# A minibinder against a pentapeptide repeat-containing protein

The binder covered a surface near the N terminus of a pentapeptide repeat-containing protein from Enterobacterales, where short strands and loops presented aromatic and aliphatic side chains alongside several basic ones.

Target sequence: MAGSGMIYVNKDFSKVRLKDKKFENLTFQDCTFSHCYFDGICLRECDFENCTFQSCSVNNVKHAFLKITDCAFSHSLIQGIDLAGIAFPHYFSLRECRLVCVDFTGLQLRKSTFTSSAFTDCAFEECNLSSADFSGSTFNLTEFRHSDLTGSDYSGTEGLDLNHHINEVKNIRIPQDAGIRILKRMGITIS

Starting minibinder, 63 residues: MTEEEKEDQEAYNEAKKQAKKEGYKLKPDFLEKLKQDPYLVLDAQVYAQGDGDIPDSVKKYIE

The two are predicted to dock like this:
């Protein structure tokens, strides 16, 4: 029963390392996590509100009833996390992050900022990504399926391969190589 | 020794180092309690940061 209902407010967590731990009913408000390492943790009914994660490694997190509101991740590794089913609202930003095997299925990510970040083996399925900013990001083995990408910005990206048949791509901004891939899907060869 | 056990031991070592720096000793059962309580593992690491706060959960083990 220890730790039930614990709240950390305006607290700095530096170089915290947690492996294979289970937490329940934790709330973090206005907290900063720097150089932290989390691997294999389980978060049940935990809330992160207005938190920043800088130079962190967040790996293989399991969750139930997780809330992430107004959080920012920078210079961080995030891998092996199924974000499908996190509680709405779920607002967060990514800048200069590396994401590996992260599932964003079903998330409402309108106007999200996911800039200068590397996405490997990630999934964006049934997402609202309208007006999202992916500028400067890279994509490898990463699919967008059945998603609303209207007005989203992919300037300076590498590896973007969009299937316009299954996504809403109106008013997207894309680099030339991504545009050539769309033309190829339409049966148009550029030489 | 598992990676979890190594990290629990390191959390204990750093908290013990901080306690000694402040003129305290940790009670003998702290490490065993740390292995059983993930919230204590977190708070021990917060304590070891040396920002002046002693979390309530750690205070129970200060002599």
């Amino acid at each position: 029963m220890a730790g039930s209902g614990m709240i950390y407010v305006n607290k700095d967590f530096s170089k915290v390392r947690l492996k294979d731990k289970k937490f329940e009913n934790l709330t973090f408000q206005d907290c900063t996590f720097s150089h932290c390492y989390f691997d294999g943790i389980c978060l049940r009914e935990c809330d992160f509100e207005n938190c920043t994660f800088q130079s962190c490694s967040v790996n293989n997190v399991k969750h139930a009833f997780l809330k992430i509101t107004d959080c920012a991740f920078s210079h961080s590794l995030i891998q092996g996390i199924d974000l499908a089913g996190i509680a709405f609202p779920h607002y967060f930003s990514l800048r200069e992050c590396r994401l590996v095997c992260v599932d964003f299925t079903g998330l409402q990510l309108r106007k999200s900022t996911f800039t200068s970040s590397a996405f490997t083996d990630c999934a964006f399925e049934e997402c609202n990504l309208s007006s999202a900013d992916f500028s400067g990001s890279t994509f490898n083995l990463t699919e967008f399926r059945h998603s609303d990408l209207t007005g989203s910005d992919y300037s300076g990206t590498e590896g973007l391969d969009l299937n316009h048949h299954i996504n809403e791509v109106k008013n997207i901004r894309i680099p030339q190589d991504a545009g050539i891939r769309i033309l190829k899907r339409m049966g148009i060869t550029i030489s | 020794m598992t990676e979890e056990e190594k990290e629990d031991q390191e959390a204990y070592n750093e908290a013990k180092k901080q306690a000694k720096k402040e003129g305290y000793k940790l009670k003998p059962d702290f490490l065993e309690k740390l292995k059983q309580d993930p919230y204590l593992v977190l708070d021990a690491q917060v304590y070891a940061q040396g920002d002046g706060d002693i979390p309530d959960s750690v205070k129970k083990y200060i002599e």

In the starting design, binder helix 3 lay across target Tyr8, Phe13, Val16, Leu18, Phe23 and Leu26, while acidic residues of helix 1 faced target Arg17, Lys19 and Lys21. All structures and binding effects described here were computed, and none was measured in a laboratory. Each mutant was made from, and compared with, the current lead, initially the starting design. Substitutions always refer to the binder.

## Helix 3 and the acidic face of helix 1

The predicted effect of glutamine 49 to aspartate on affinity was detrimental. Gln49, in helix 3, had hydrogen-bonded to the backbone of target Asp12 and Ser14, whereas the mutant had no reliable pose. Aspartate is shorter, lacks an amide donor and may have been repelled by Asp12.

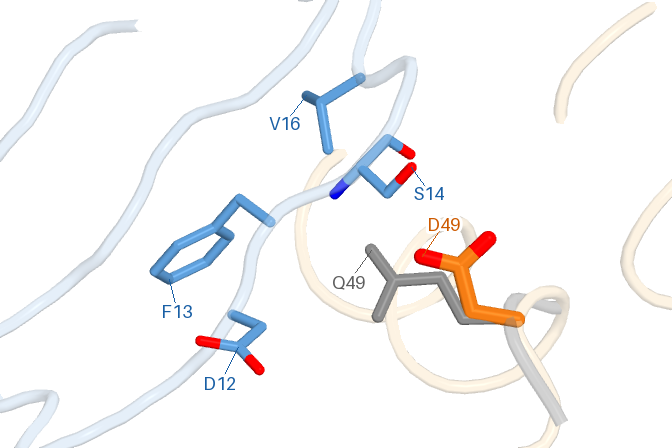
Glutamine 49 to aspartate, overlaid on the earlier pose near target Asp12 and Ser14, with the old side chain gray, the new one orange and target residues blue. Dashes in these pictures mark polar contacts in a single prediction; some don't hold up in repeat predictions, and the text doesn't count them.

With aspartate 8 to glycine, in helix 1, modelled binding stayed about the same. The salt bridge from Asp8 to target Lys21 disappeared, but binder Glu7 switched its own bridge from target Arg17 to Lys21, perhaps compensating. The substitution was not kept.

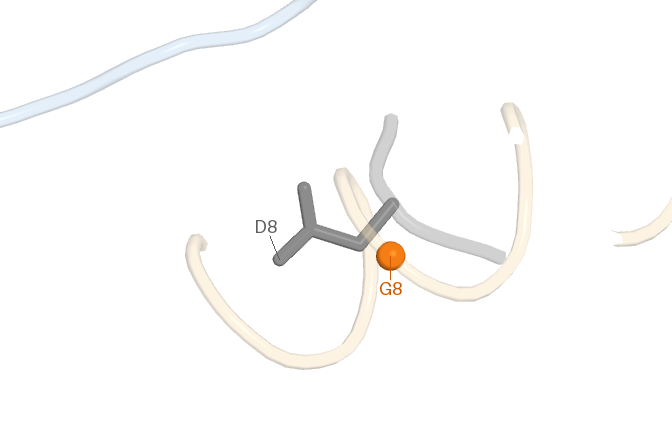
Aspartate 8 to glycine, with the old binder overlaid on the new pose and no target residue near enough to draw.

Tyrosine 39 to glutamine with glutamine 45 to leucine was predicted to be affinity-reducing. In helix 3, Tyr39 had rested against target Met6, Phe23 and Leu26 and bonded to the Glu24 backbone, while Gln45 had touched target Val16 and bonded to the Arg17 backbone. No dependable pose emerged, and the loss of either the ring or the amide could have been responsible.

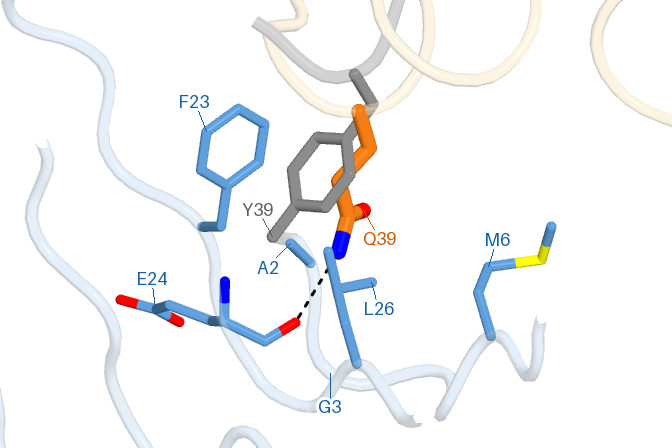
Tyrosine 39 to glutamine, beside target Met6, Phe23, Glu24 and Leu26.

Tyrosine 39 to asparagine with aspartate 43 to proline had a detrimental effect on computed affinity, and the pose became uncertain. Asparagine offered little to the nonpolar patch under Tyr39. Proline could not reproduce the hydrogen bond from Asp43 to target Tyr8 and may also have distorted helix 3.

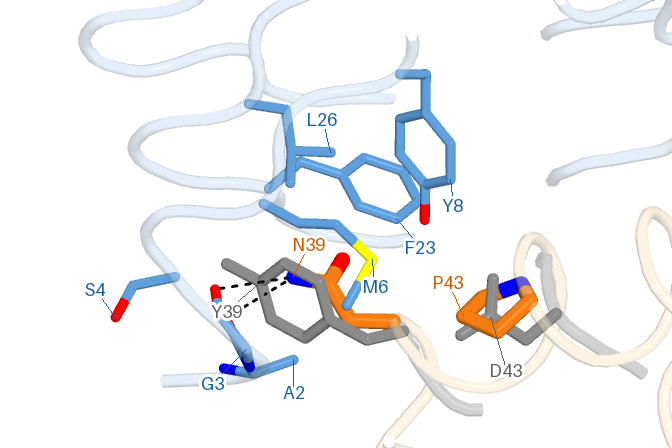
Tyrosine 39 to asparagine and aspartate 43 to proline, near target Met6, Tyr8, Phe23 and Leu26.

For glutamine 45 to asparagine, predicted binding went up. The shorter amide kept contact with target Val16 but bonded to the backbone of Ser14 instead of Arg17, and binder Val46 gained contact with target Tyr8 and Lys11. Helix 3 appeared to sit more snugly, although binder Asp53 lost its salt bridge to Lys11. This mutant became the current lead.

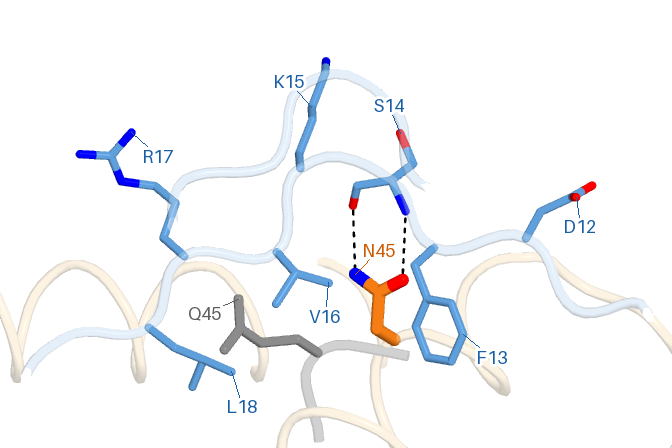
Glutamine 45 to asparagine, beside target Ser14, Val16 and Arg17.

Glutamate 3 to serine with glutamate 10 to lysine was modelled as strongly affinity-reducing. Glu3 had formed a salt bridge with target Arg17 in the current lead, and Glu10 had no consistent partner. The mutant could not be placed reliably, possibly because both substitutions made helix 1 less negative opposite a basic surface.

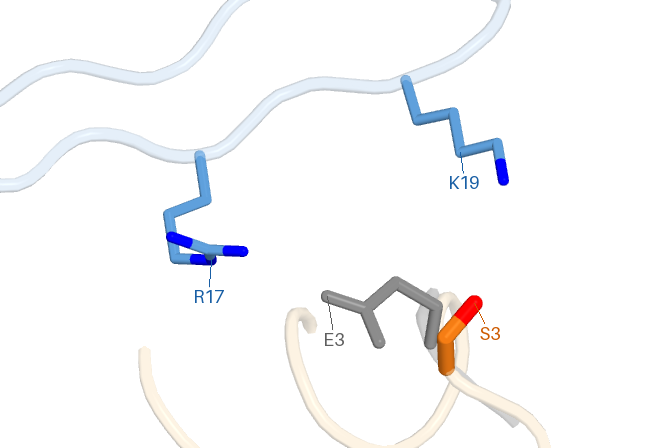
Glutamate 3 to serine, near target Arg17 and Lys19.

## Helix 3 over the aromatic patch

The expected effect of tyrosine 39 to glutamine with valine 46 to tyrosine was unfavorable. The binder adopted a different pose. Position 39 left target Phe23 and Leu26 for Val16 and the Arg17 backbone, while position 46 left target Tyr8, Lys11 and Phe13 for Lys21 and Phe23. A polar residue at one nonpolar site and a bulky ring at the other probably fitted the original arrangement poorly.

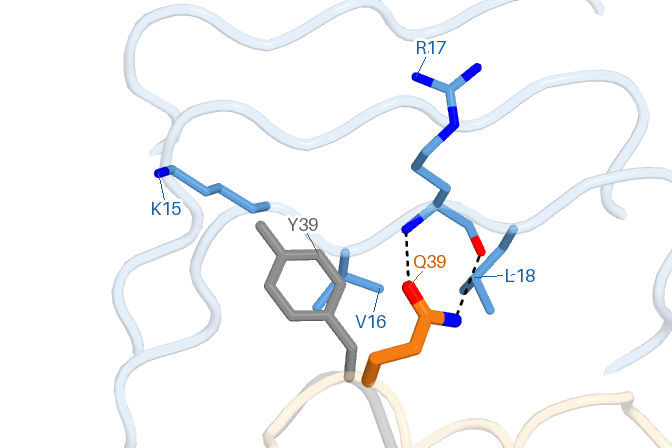
Tyrosine 39 to glutamine near target Val16 and Arg17, with the old binder overlaid on the new pose.

With valine 46 to leucine alone, predicted binding went down. Leucine touched the same target residues as valine (Tyr8, Lys11 and Phe13), so the contacts did not explain the loss. The site may simply have suited a smaller side chain.

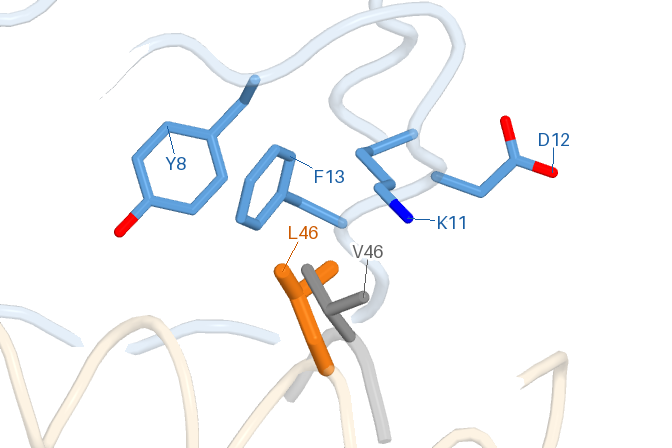
Valine 46 to leucine, beside target Tyr8, Lys11 and Phe13.

Glutamate 3 to aspartate with proline 38 to arginine was computed to be sharply affinity-reducing, and no trustworthy pose remained. Pro38, early in helix 3, had nestled against target Lys21 and Phe23, where arginine would bring bulk and like charge. Aspartate may also have been too short to keep the bridge from Glu3 to target Arg17.

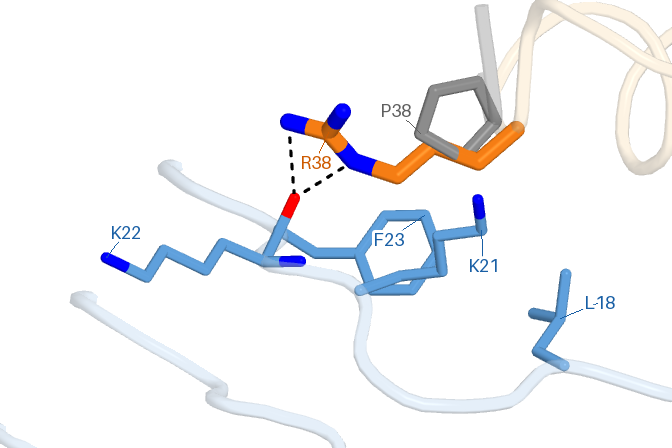
Proline 38 to arginine, near target Lys21 and Phe23.

Glutamate 3 to isoleucine with proline 38 to isoleucine was highly detrimental to predicted affinity, again leaving the pose unresolved. Isoleucine could not pair with target Arg17, and at position 38 it lacked the compact ring that had met target Lys21 and Phe23. Because Pro38 only ever changed together with Glu3, their contributions could not be separated.

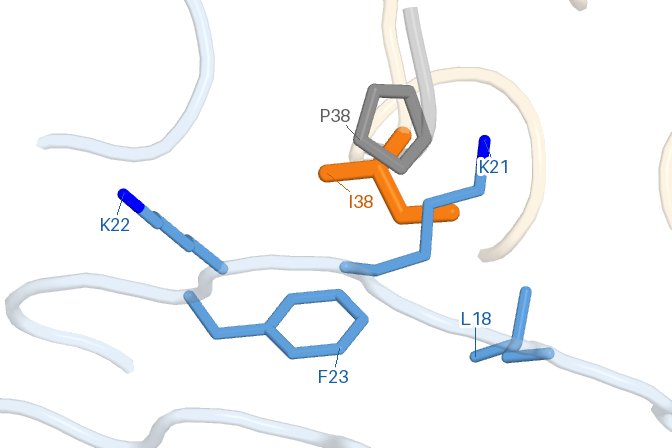
Proline 38 to isoleucine, near target Leu18, Lys21 and Phe23.

## Helix 1 at target Arg17, and neighboring sites

For glutamate 7 to phenylalanine with lysine 35 to glycine, modelled binding rose greatly. Glu7 had leaned on target Arg17, whereas Phe7 also reached Leu18 and Tyr37. An aromatic ring can lie along an arginine side chain and bury more surface than glutamate does. In helix 2, Lys35 had lacked a steady partner, and Gly35 just grazed target Lys21. Binder Glu3 and Glu10 gained salt bridges to target Lys19 and Arg17, respectively. Both substitutions entered the current lead.

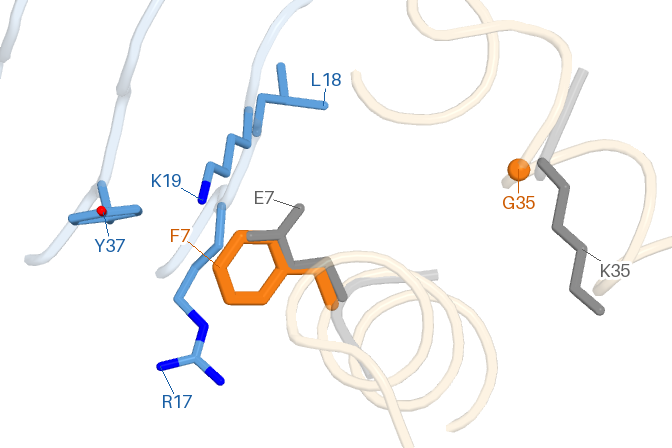
Glutamate 7 to phenylalanine and lysine 35 to glycine, shown with target Arg17, Leu18, Lys19 and Tyr37.

Phenylalanine 7 to tryptophan with tyrosine 39 to tryptophan was predicted to be strongly affinity-reducing. Phe7 had covered target Arg17 and its neighbors, and Tyr39 had lain against target Ala2, Gly3, Phe23 and Leu26. The mutant had no credible pose, suggesting that at least one site could not accommodate the larger ring.

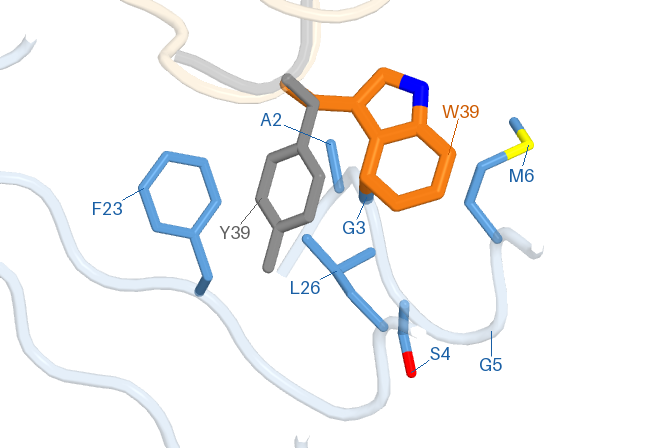
Tyrosine 39 to tryptophan, near target Ala2, Gly3, Phe23 and Leu26.

The computed effect of aspartate 8 to tyrosine with tyrosine 39 to isoleucine was beneficial. Ile39 kept the contacts with target Ala2, Gly3, Phe23 and Leu26 but gave up the hydrogen bond to the Glu24 backbone, suggesting that nonpolar packing mattered more there. Binder Asp8 had no steady contact by this stage, and the new tyrosine only brushed target Lys21. Binder Glu4 gained a salt bridge to target Arg17 and moved away from the like charge of Asp20. Neither substitution was tested alone, and both were carried into the current lead.

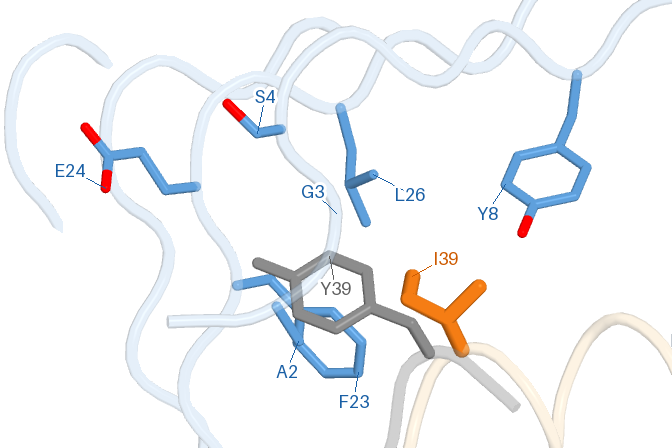
Tyrosine 39 to isoleucine, beside target Ala2, Gly3, Phe23 and Leu26.

On reverting phenylalanine 7 to glutamate, predicted binding fell steeply. Phe7 had lain against target Val16 and Arg17. Glutamate formed a salt bridge with Arg17 but lost Val16, and binder Glu3 and Glu4 lost their contacts with target Arg17 and Lys19. This single substitution showed the value of the ring, which seemed to hold the start of helix 1 in place.

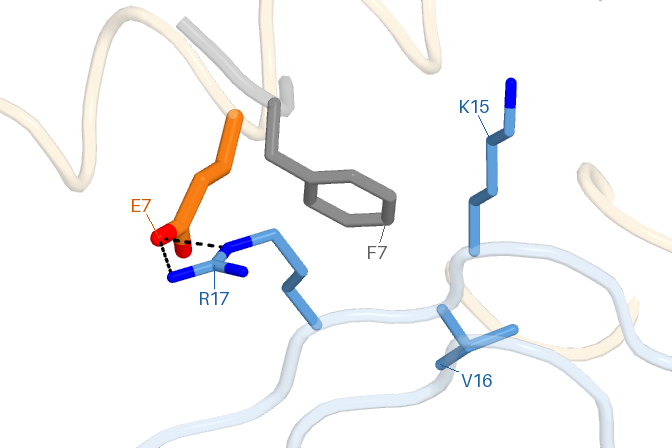
Phenylalanine 7 to glutamate, beside target Lys15, Val16 and Arg17.

## Along the target segment from Asp12 to Lys19

Glutamate 4 to aspartate with asparagine 45 to glutamate was modelled as severely affinity-reducing. Asp4 retained the salt bridge to target Arg17 but no longer touched Lys19. Glu45 stayed against target Val16 but lost the hydrogen bond to the Ser14 backbone, plausibly because a carboxylate cannot donate one. Either loss could have contributed.

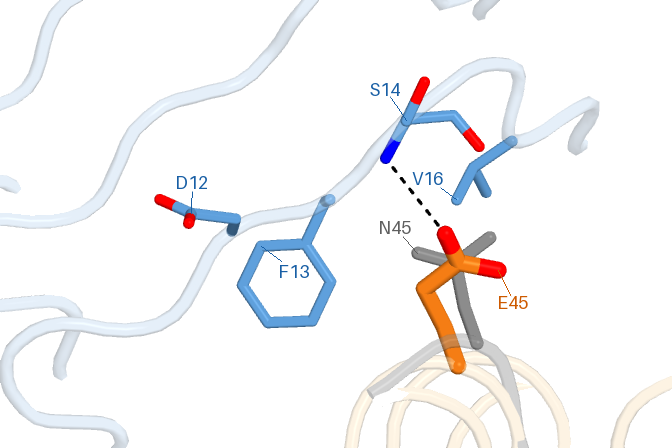
Asparagine 45 to glutamate, near target Asp12, Ser14 and Val16.

Valine 41 to alanine with glutamine 49 to threonine had an adverse effect on expected affinity. Val41 had pressed against target Leu18, and Gln49 had bonded to the target Asp12 backbone. Both shorter replacements scarcely reached those partners, and new contacts elsewhere, including binder Leu42 with target Phe23, apparently did not compensate.

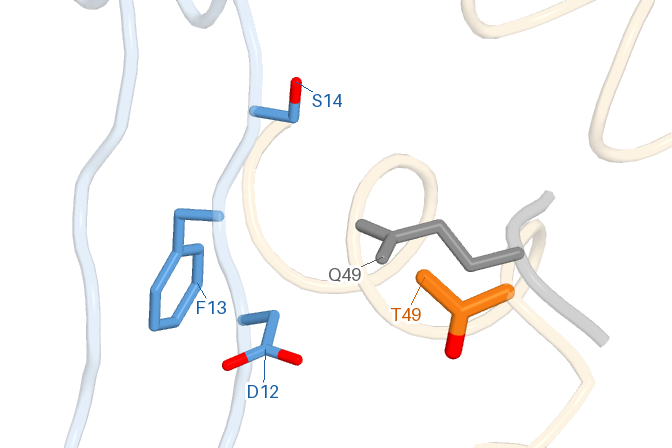
Glutamine 49 to threonine, near target Asp12, Phe13 and Ser14.

With phenylalanine 7 to glutamate and asparagine 45 to histidine, computed binding dropped sharply. His45 preserved both the bond to the target Ser14 backbone and the contact with Val16. Glu7 touched only target Arg17, and binder Glu3 and Glu4 again lost contacts. Since the position 7 reversion alone had caused a large loss, little could be concluded about histidine.

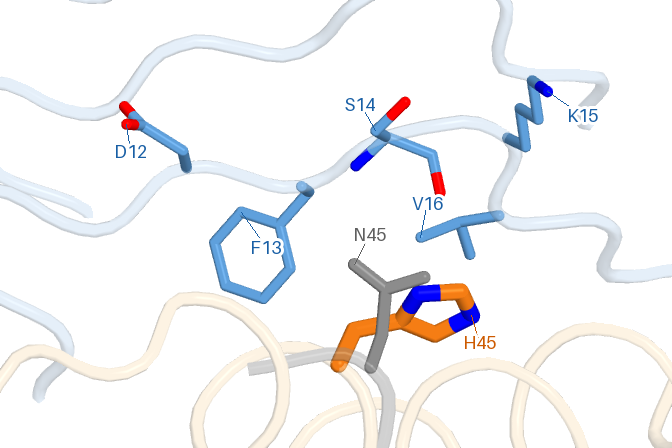
Asparagine 45 to histidine, beside target Phe13, Ser14 and Val16.

## The interface as a whole

The best design carried glutamate 7 to phenylalanine, aspartate 8 to tyrosine, lysine 35 to glycine, tyrosine 39 to isoleucine and glutamine 45 to asparagine. It was predicted to bind far better than the starting design, with a confidently modelled interface.

Final sequence: MTEEEKFYQEAYNEAKKQAKKEGYKLKPDFLEKLGQDPILVLDANVYAQGDGDIPDSVKKYIE

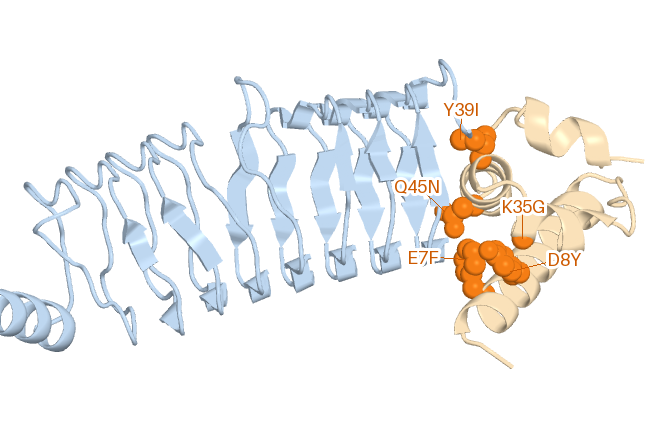
The final complex, with the target pale blue, the binder pale orange and side chains that differ from the start as orange spheres.

The predictions favored a nonpolar face on helix 3 with moderately sized side chains. Binder Pro38 and Ile39 covered the area around target Phe23, Val41 met target Leu18, Leu42 lay on target Tyr8, Phe13 and Phe28, and Val46 fitted against target Lys11 and Phe13. Hydrogen bonds bordered this face, from binder Asp43 to target Tyr8, the short amide of Asn45 to the target Ser14 backbone, the longer amide of Gln49 to the target Asp12 backbone, and the Gly35 backbone to target Lys21. On helix 1, the models preferred phenylalanine at position 7 over target Val16 and Arg17, with glutamates retained nearby at positions 3 and 4.

The clearest choices to avoid, each predicted to weaken binding on its own, were glutamate at binder position 7, leucine at 46 and aspartate at 49. Paired substitutions argued more tentatively against replacing Glu3 or Pro38, placing a polar amide at 39, using tryptophan at 7 or 39, putting proline at 43 or glutamate at 45, and shortening the side chains at 4, 41 or 49.